Side-chain replacements in a nanobody against a GntR-type domain

The starting nanobody covered a largely loop-built surface of an HTH gntR-type domain-containing protein from Bacillota, where charged and nonpolar side chains lay close together. All structures and binding outcomes described here were computed, not measured.

Target sequence: MIFNTQSTMPIYMQVAEWIENEILADRLLPEGKVYSQYQLAEIFNINPATAGKGLTILVEKEILYKKRGLGMFVVGDAKYRILTTRRSDTLTKMAKEIVEEAKRLGVMDEDLIELIKHIQKEG

Starting nanobody: EVQLVESGGGLVQPGGSLTLSCAASGFTFSDSLMAWYRQAPGKKRELVAYIKDDGKTNYMKSVKGRFTISRDNAKNSVYLQMNSLRAEDTAVYYCAAATGERIEPYWGQGTLVTVSS

The predicted pose of the binder on its target:
């Protein structure tokens, strides 16, 4: 079970996020075939309609496209689109939280930048 | 059984050229997307180029204009012509296939390219 039932994020959005992560990890290639709603439903033990809604969100975001009679496929620049969206939505939110905590702890801007650089090198 | 076998790697001077080949078997090659990926030491694997079944291509920014991906459906082979090689092109190069027969891509074993004086 990989979906968090304690999350405020709907299951269909968690499906969409999971597929995006598979694209980012090169487990789904550009222009490659993606799981059907029925395959996703089986993998995650969820309603096929819920899985289908997750796929539809990604088509609307132009991360996936539909080939008539053949299923869903990864858009060629999907990785770029995912990264751009996450930089402006997710990473910005987390960075705001980090900056706010650094201010509460009295960490200077330069020291915060060096901490981030250190974390990048160490993982 | 699916096999992707890369060849053509080696040691080359900066500014030099190499051609990588990938021989494919065990799937319908003409219907597949073929790609080259590379992984430098200590780095994540990254897409270099892909070529679709209809011949359309895509390249990562740093190799565009220097590298050319091509395919020969009669020989079930994909090629990567690498020109104007730089030290940062040093990596293990992997052939990958998205076949439509399954979701997960097939991967070759890789061929090492070293660009060094």
């Amino acid at each position: 079970m990989i979906f968090n039932t304690q999350s405020t994020m709907p299951i269909y959005m968690q499906v969409a996020e999971w597929i995006e992560n598979e694209i980012l990890a090169d487990r789904l290639l550009p222009e490659g075939k993606v799981y059907s709603q029925y395959q996703l439903a089986e993998i995650f033990n969820i309603n096929p309609a819920t899985a289908g809604k997750g796929l539809t969100i990604l088509v609307e975001k132009e991360i996936l496209y539909k080939k008539r009679g053949l299923g869903m496929f990864v858009v060629g620049d999907a990785k770029y689109r995912i990264l751009t969206t996450r930089r402006s939505d997710t990473l910005t939110k987390m960075a705001k939280e980090i900056v706010e905590e650094a201010k509460r702890l009295g960490v200077m801007d330069e020291d915060l930048i060096e901490l981030i650089k250190h974390i990048q090198k160490e993982g | 059984e699916v096999q992707l076998v890369e060849s053509g790697g080696g040691l080359v001077q900066p500014g030099g050229s190499l051609t990588l080949s990938c021989a494919a078997s065990g799937f319908t090659f003409s219907d597949s997307l073929m790609a080259w990926y590379r992984q430098a030491p200590g780095k994540k694997r990254e897409l270099v180029a892909y070529i679709k079944d209809d011949g359309k291509t895509n390249y990562m920014k740093s190799v565009k204009g220097r590298f050319t991906i091509s395919r020969d459906n009669a020989k079930n082979s994909v090629y990567l012509q690498m020109n104007s090689l730089r030290a940062e092109d040093t990596a293990v190069y992997y052939c990958a296939a998205a076949t439509g027969e399954r979701i997960e891509p097939y991967w070759g074993q890789g061929t090492l390219v070293t660009v060094s004086s």

Both chains are numbered sequentially, without an antibody numbering scheme. Target residues are always labelled as such, and all others belong to the nanobody. At the outset, L33, Y50 and K52 gathered around target E31; Y37, A98 and P105 met target L29; and I103 rested on target V34 and Y35. Each candidate was built from the baseline, the best design up to that point.

1. Against the starting baseline, L33T+I103F ranked far lower for predicted binding. L33 in CDR1 had packed against target E31, and I103 in CDR3 against target V34 and Y35. With a smaller, polar side chain at one site and an aromatic ring at the other, the nanobody could not be placed reliably, and neither replacement could be blamed alone.

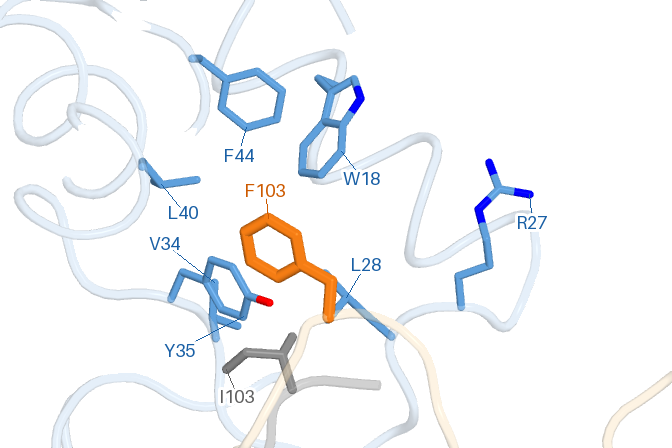
I103F is shown near target V34, Y35 and F44, with the old side chain gray, the new one orange and target residues blue. These views use one predicted model apiece and draw its polar contacts as dashes; the description keeps to bonds found in a majority of the models.

2. For I103P, the predicted verdict was a large gain. Proline lay against target V34 and Y35 just as isoleucine had, so the contacts did not explain the difference. Its compact ring may have fitted this patch more easily than a branched side chain. This candidate became the baseline.

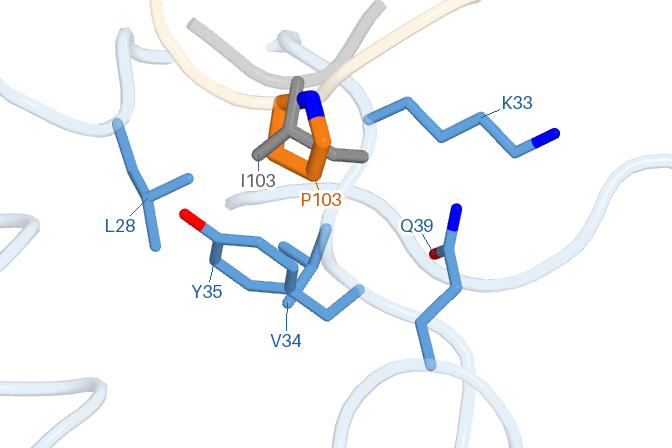
I103P is shown beside target K33, V34 and Y35.

3. The computed binding call for P105Y was a large loss. P105 in CDR3 had nestled against target R27 and L29, whereas the tyrosine candidate had no dependable binding arrangement. The large ring may have been hard to accommodate, or the loop may have needed proline's restricted backbone.

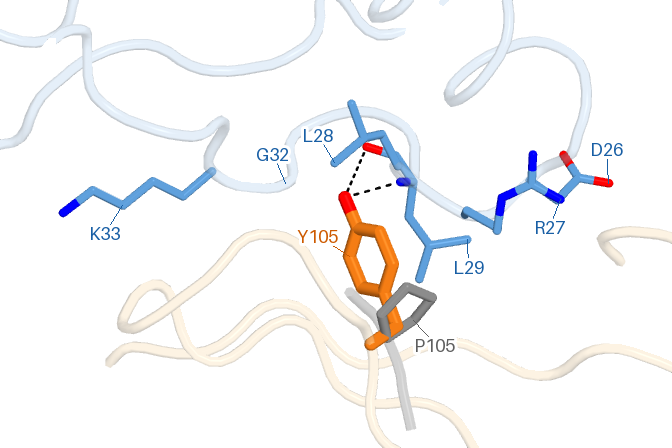
P105Y is shown near target D26, R27 and L29.

4. Compared with the baseline, G100A+P105L ranked far lower in modelled binding. G100 in CDR3 had only grazed target K33, while P105 had packed against target R27 and L29. No trustworthy complex emerged. Losing proline was a plausible cause, although the methyl group added at position 100 was not tested separately.

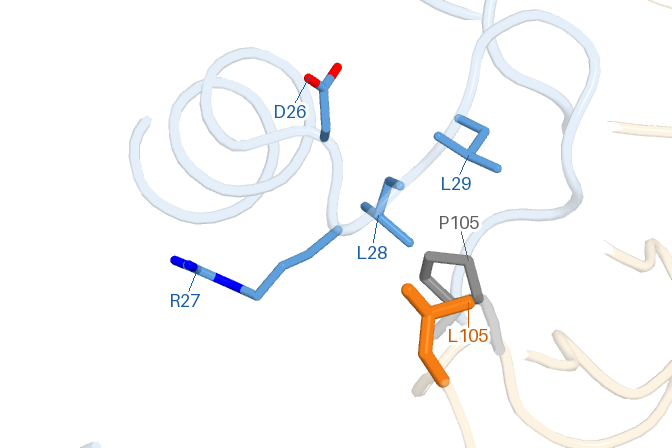
P105L is shown alongside target R27, L28 and L29.

5. A96E+G100W drew a predicted verdict of loss. The original CDR3 residues had just brushed target L29 and K33, respectively. The nanobody now sat differently, with E96 hydrogen-bonded to target Y80 and W100 against target R87 and L91. These contacts belonged to another binding arrangement and could not be read as additions to the original one.

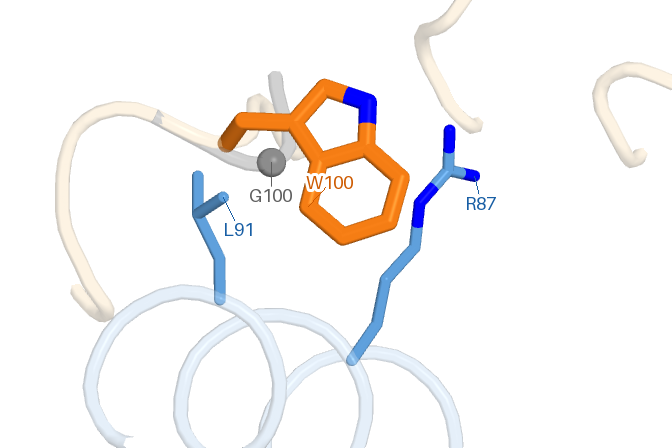
G100W is shown with target R87 and L91, with the old binder laid onto the new pose.

6. For G100L+E104P, the predicted binding call was a large loss. G100 had scarcely reached target K33, but E104 in CDR3 had packed against target Y35 and hydrogen-bonded to it. The candidate could not be positioned with confidence. A third consecutive proline may have distorted the loop, though the pair left the cause unresolved.

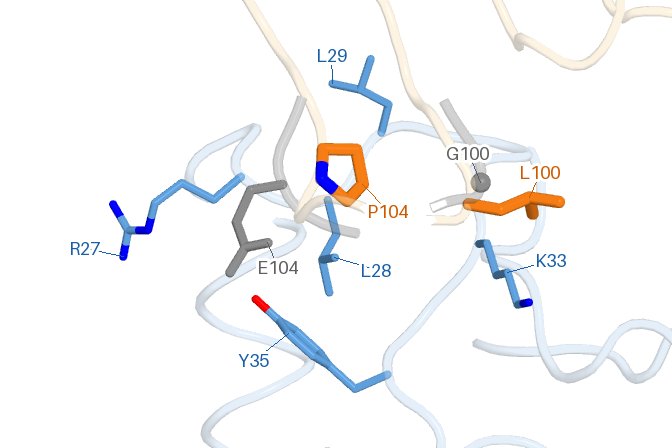
G100L+E104P is shown near target R27, K33 and Y35, with the variant laid onto the earlier design's pose.

7. Set against the baseline, L33N+A98L ranked about equally for predicted binding. L33 had contacted target L29 and E31; in a shifted pose, N33 hydrogen-bonded to target Y65 and the backbone of target E31. In CDR3, L98 packed against target L29, E31 and G32, where alanine had made little contact. K44 gained a salt bridge to target D26, but Y50 left target P30 and P103 left target V34. Gains and losses apparently balanced, and neither replacement was kept.

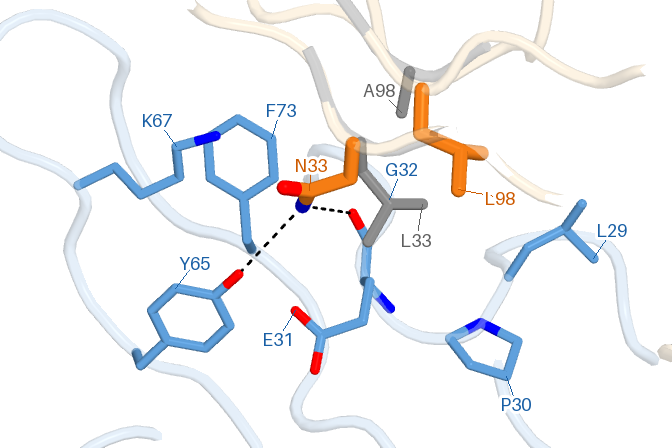
L33N+A98L is shown with target L29, E31, G32 and Y65, with the old binder laid onto the new pose.

8. The computed verdict on P105T was a loss. Threonine preserved the packing against target R27 and L29 and added a hydrogen bond to the backbone of target R27. That this was not enough suggested that proline's shape or rigidity mattered more than an extra polar contact.

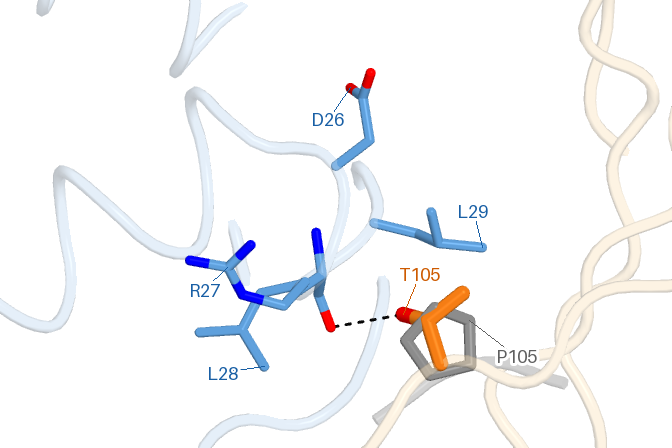
P105T is shown next to target R27 and L29.

9. The modelled binding call for E104R was essentially no change. Glutamate's hydrogen bond and packing with target Y35 gave way to arginine lying against target R27, which brought two positive charges close. P103 also picked up contact with target K33. The hydrogen bond thus appeared dispensable, but the baseline kept E104.

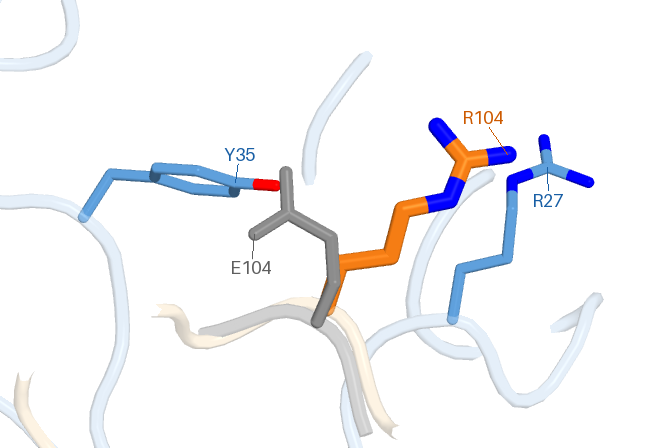
E104R is shown with target R27 and Y35.

10. Relative to the baseline, L33V+G100D ranked higher for predicted binding. The shorter valine kept contact with target E31 but gave up target L29, while aspartate, like glycine, only skimmed target K33. K52 also lost its close approach to the like-charged target K67. Relief of that repulsion may have helped, though neither replacement could be credited alone. Both were carried forward.

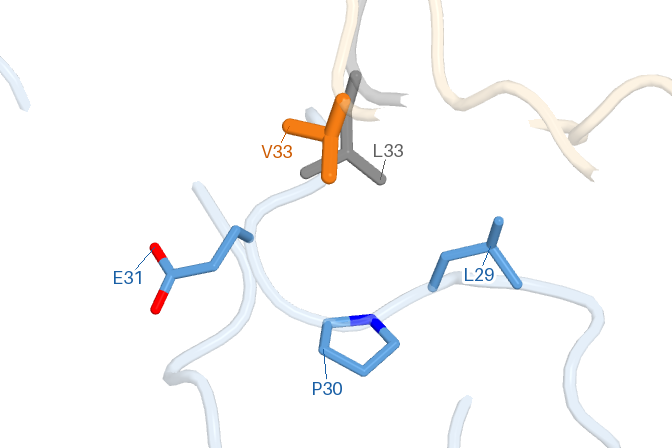
L33V is shown beside target L29, P30 and E31.

11. For Y50P+P105L, the modelled verdict was a large loss. Y50 in CDR2 had covered target P30 and E31, but proline there made no steady contact. L105 held target L29 while losing target R27. The pose shifted, and although Y37 gained a hydrogen bond to the backbone of target D26, framework R45 lost its salt bridge to that residue and W107 lost target L29. The disturbance therefore reached beyond the replaced sites.

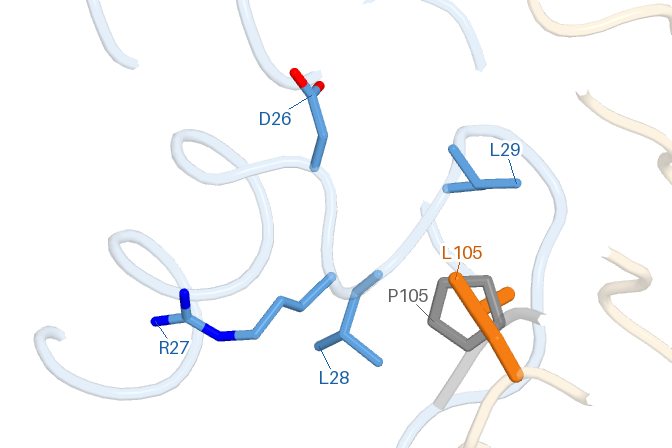
P105L is shown near target D26, R27 and L29.

12. The predicted binding call for D100L+E104R was a gain. Where aspartate had hardly met target K33, leucine packed against target F73, a suitable nonpolar partner. R104 gave up glutamate's hydrogen bond and only brushed target R27 and Y35. Because E104R alone had been neutral, D100L seemed the likelier contributor, although that comparison came from an earlier baseline. Both replacements were retained.

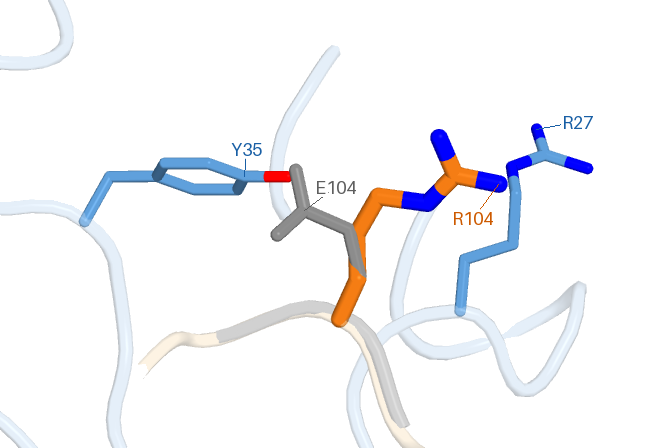
E104R is shown alongside target R27 and Y35.

13. Benchmarked against the new baseline, Y50K+A97T ranked far lower for computed binding. Y50 had rested on target P30 and E31, while A97 in CDR3 had lightly touched target L29. No reliable complex was obtained. Removing the aromatic ring, adding a branched side chain at the base of CDR3, or both could have been responsible.

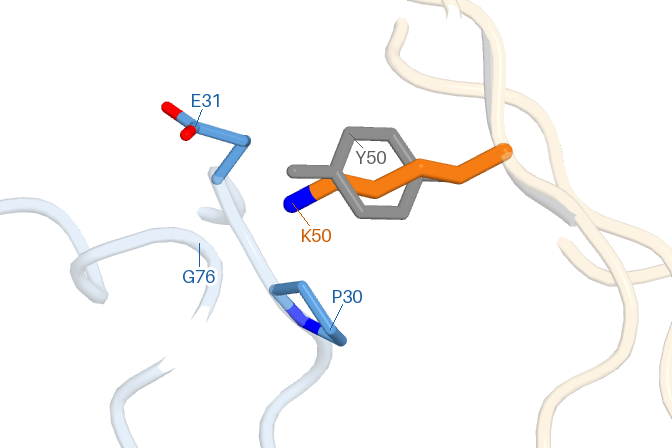
Y50K is shown near target P30, E31 and G76, with the variant laid onto the earlier design's pose.

14. L100A+P103A received a roughly neutral predicted verdict. A100 lost leucine's contact with target F73 and only grazed target K33, whereas A103 kept proline's packing against target V34 and Y35. Unless the two effects cancelled, neither the leucine contact nor the proline ring was essential. The baseline stood.

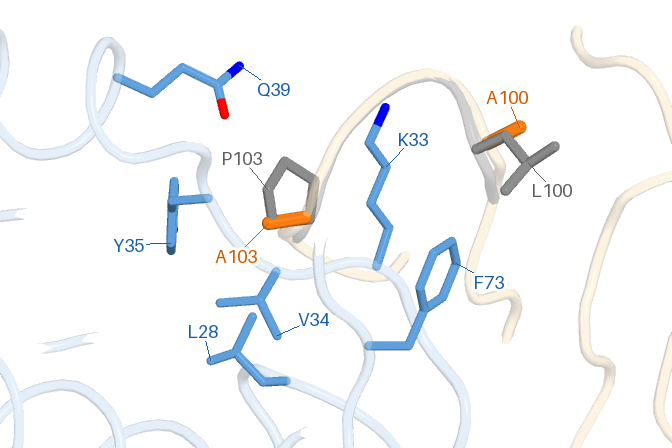
L100A+P103A is shown with target K33, V34, Y35 and F73.

15. For T99S+P103S, the computed binding call was little or no change. Position 99 in CDR3 remained at the edge of target K33. S103 preserved the packing against target V34 and Y35 and added hydrogen bonds to the backbone of target K33 and Y35. Those bonds may only have repaid the cost of removing water from the hydroxyl group. Neither replacement was adopted.

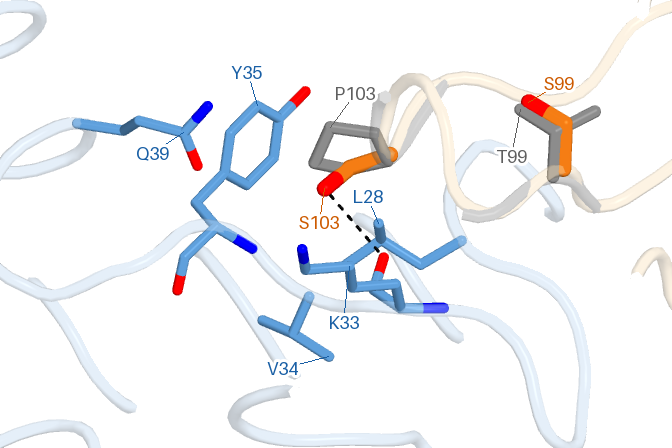
T99S+P103S is shown beside target K33, V34 and Y35.

16. Against the baseline, K52H ranked far lower for predicted binding. K52 in CDR2 had packed against target E31 and formed a salt bridge with it. Histidine instead met target L83 and hydrogen-bonded to target R87 in a different pose. Being shorter and mostly uncharged, it probably could not replace a charge pair that helped orient the nanobody.

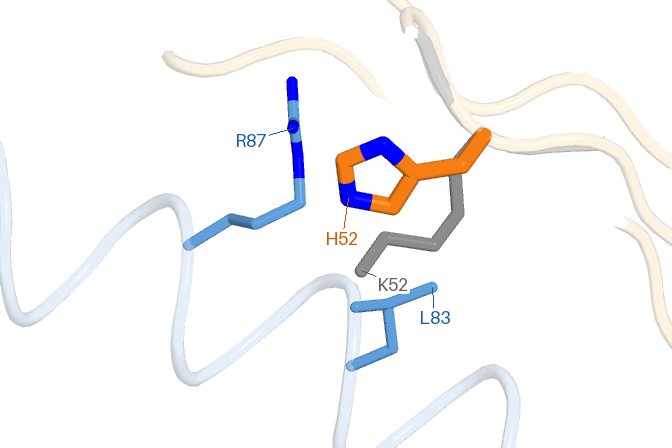
K52H is shown with target L83 and R87, with the old binder laid onto the new pose.

17. For Y50K alone, the predicted verdict was a loss. Lysine kept tyrosine's contact with target P30 but lost target E31, forming no salt bridge despite their opposite charges. A broad aromatic face appeared to suit this part of the loop better than a flexible, charged chain.

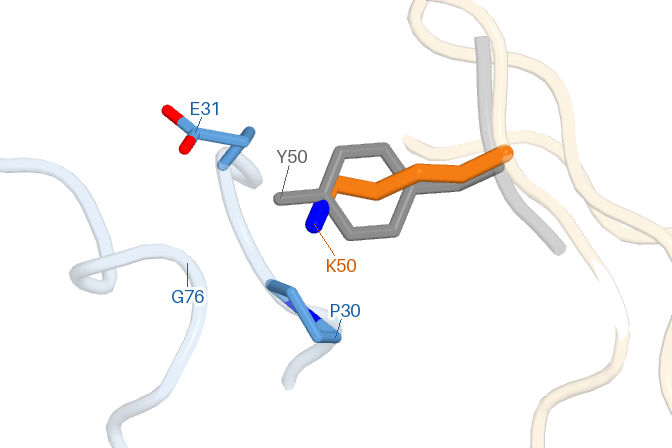
Y50K is shown beside target P30, E31 and G76.

18. The modelled binding call for P103L+P105G was a loss. L103 reached target K33 as well as target V34 and Y35. G105 exchanged proline's packing against target R27 and L29 for a hydrogen bond between its backbone and that of target R27, and framework Y37 lost target D26. The result agreed with earlier losses at position 105, although greater bulk at position 103 may also have contributed.

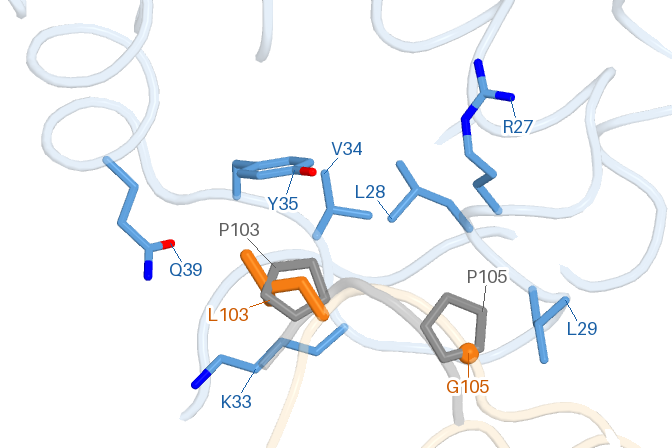
P103L+P105G is shown with target R27, L29, K33, V34 and Y35.

Candidate 12 was the best overall and ranked far above the start for predicted binding, with a confidently modelled interface. It differed from the starting nanobody by L33V+G100L+I103P+E104R.

Final nanobody: EVQLVESGGGLVQPGGSLTLSCAASGFTFSDSVMAWYRQAPGKKRELVAYIKDDGKTNYMKSVKGRFTISRDNAKNSVYLQMNSLRAEDTAVYYCAAATLERPRPYWGQGTLVTVSS

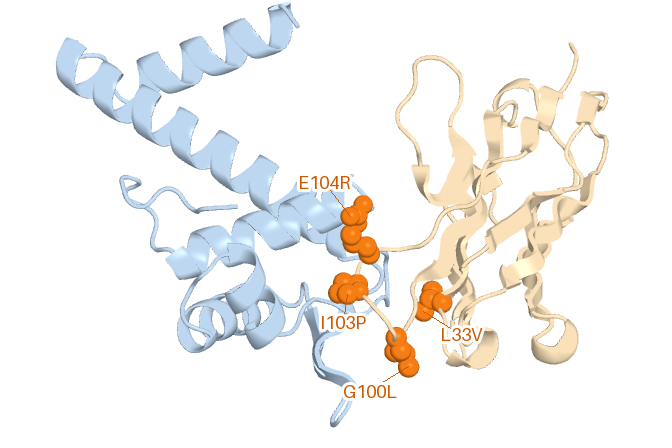
The whole final complex is shown with the target pale blue, the binder pale orange and the side chains that differ from the start as orange spheres.

The predictions favored a binder fitted closely to the target stretch from D26 to Y35. The clearest preferences were for lysine at position 52 to pair with target E31, tyrosine at 50 to cover target P30 and E31, and proline at 105 against target R27 and L29. Position 103 favored a compact residue against target V34 and Y35: proline gave a large predicted gain, and alanine and serine held level within paired replacements.

V33 on target E31 and A98 on target L29 supported this core, as did the unvaried framework residues Y37, R45 and W107 around target D26 and L29. Positions 100 and 104 were more permissive. Leucine at 100 reached target F73 without appearing essential, and either glutamate or arginine served at 104. The predictions argued against replacing Y50, K52 or P105, against bulky residues at 103, and against trading a close fit for extra hydrogen bonds.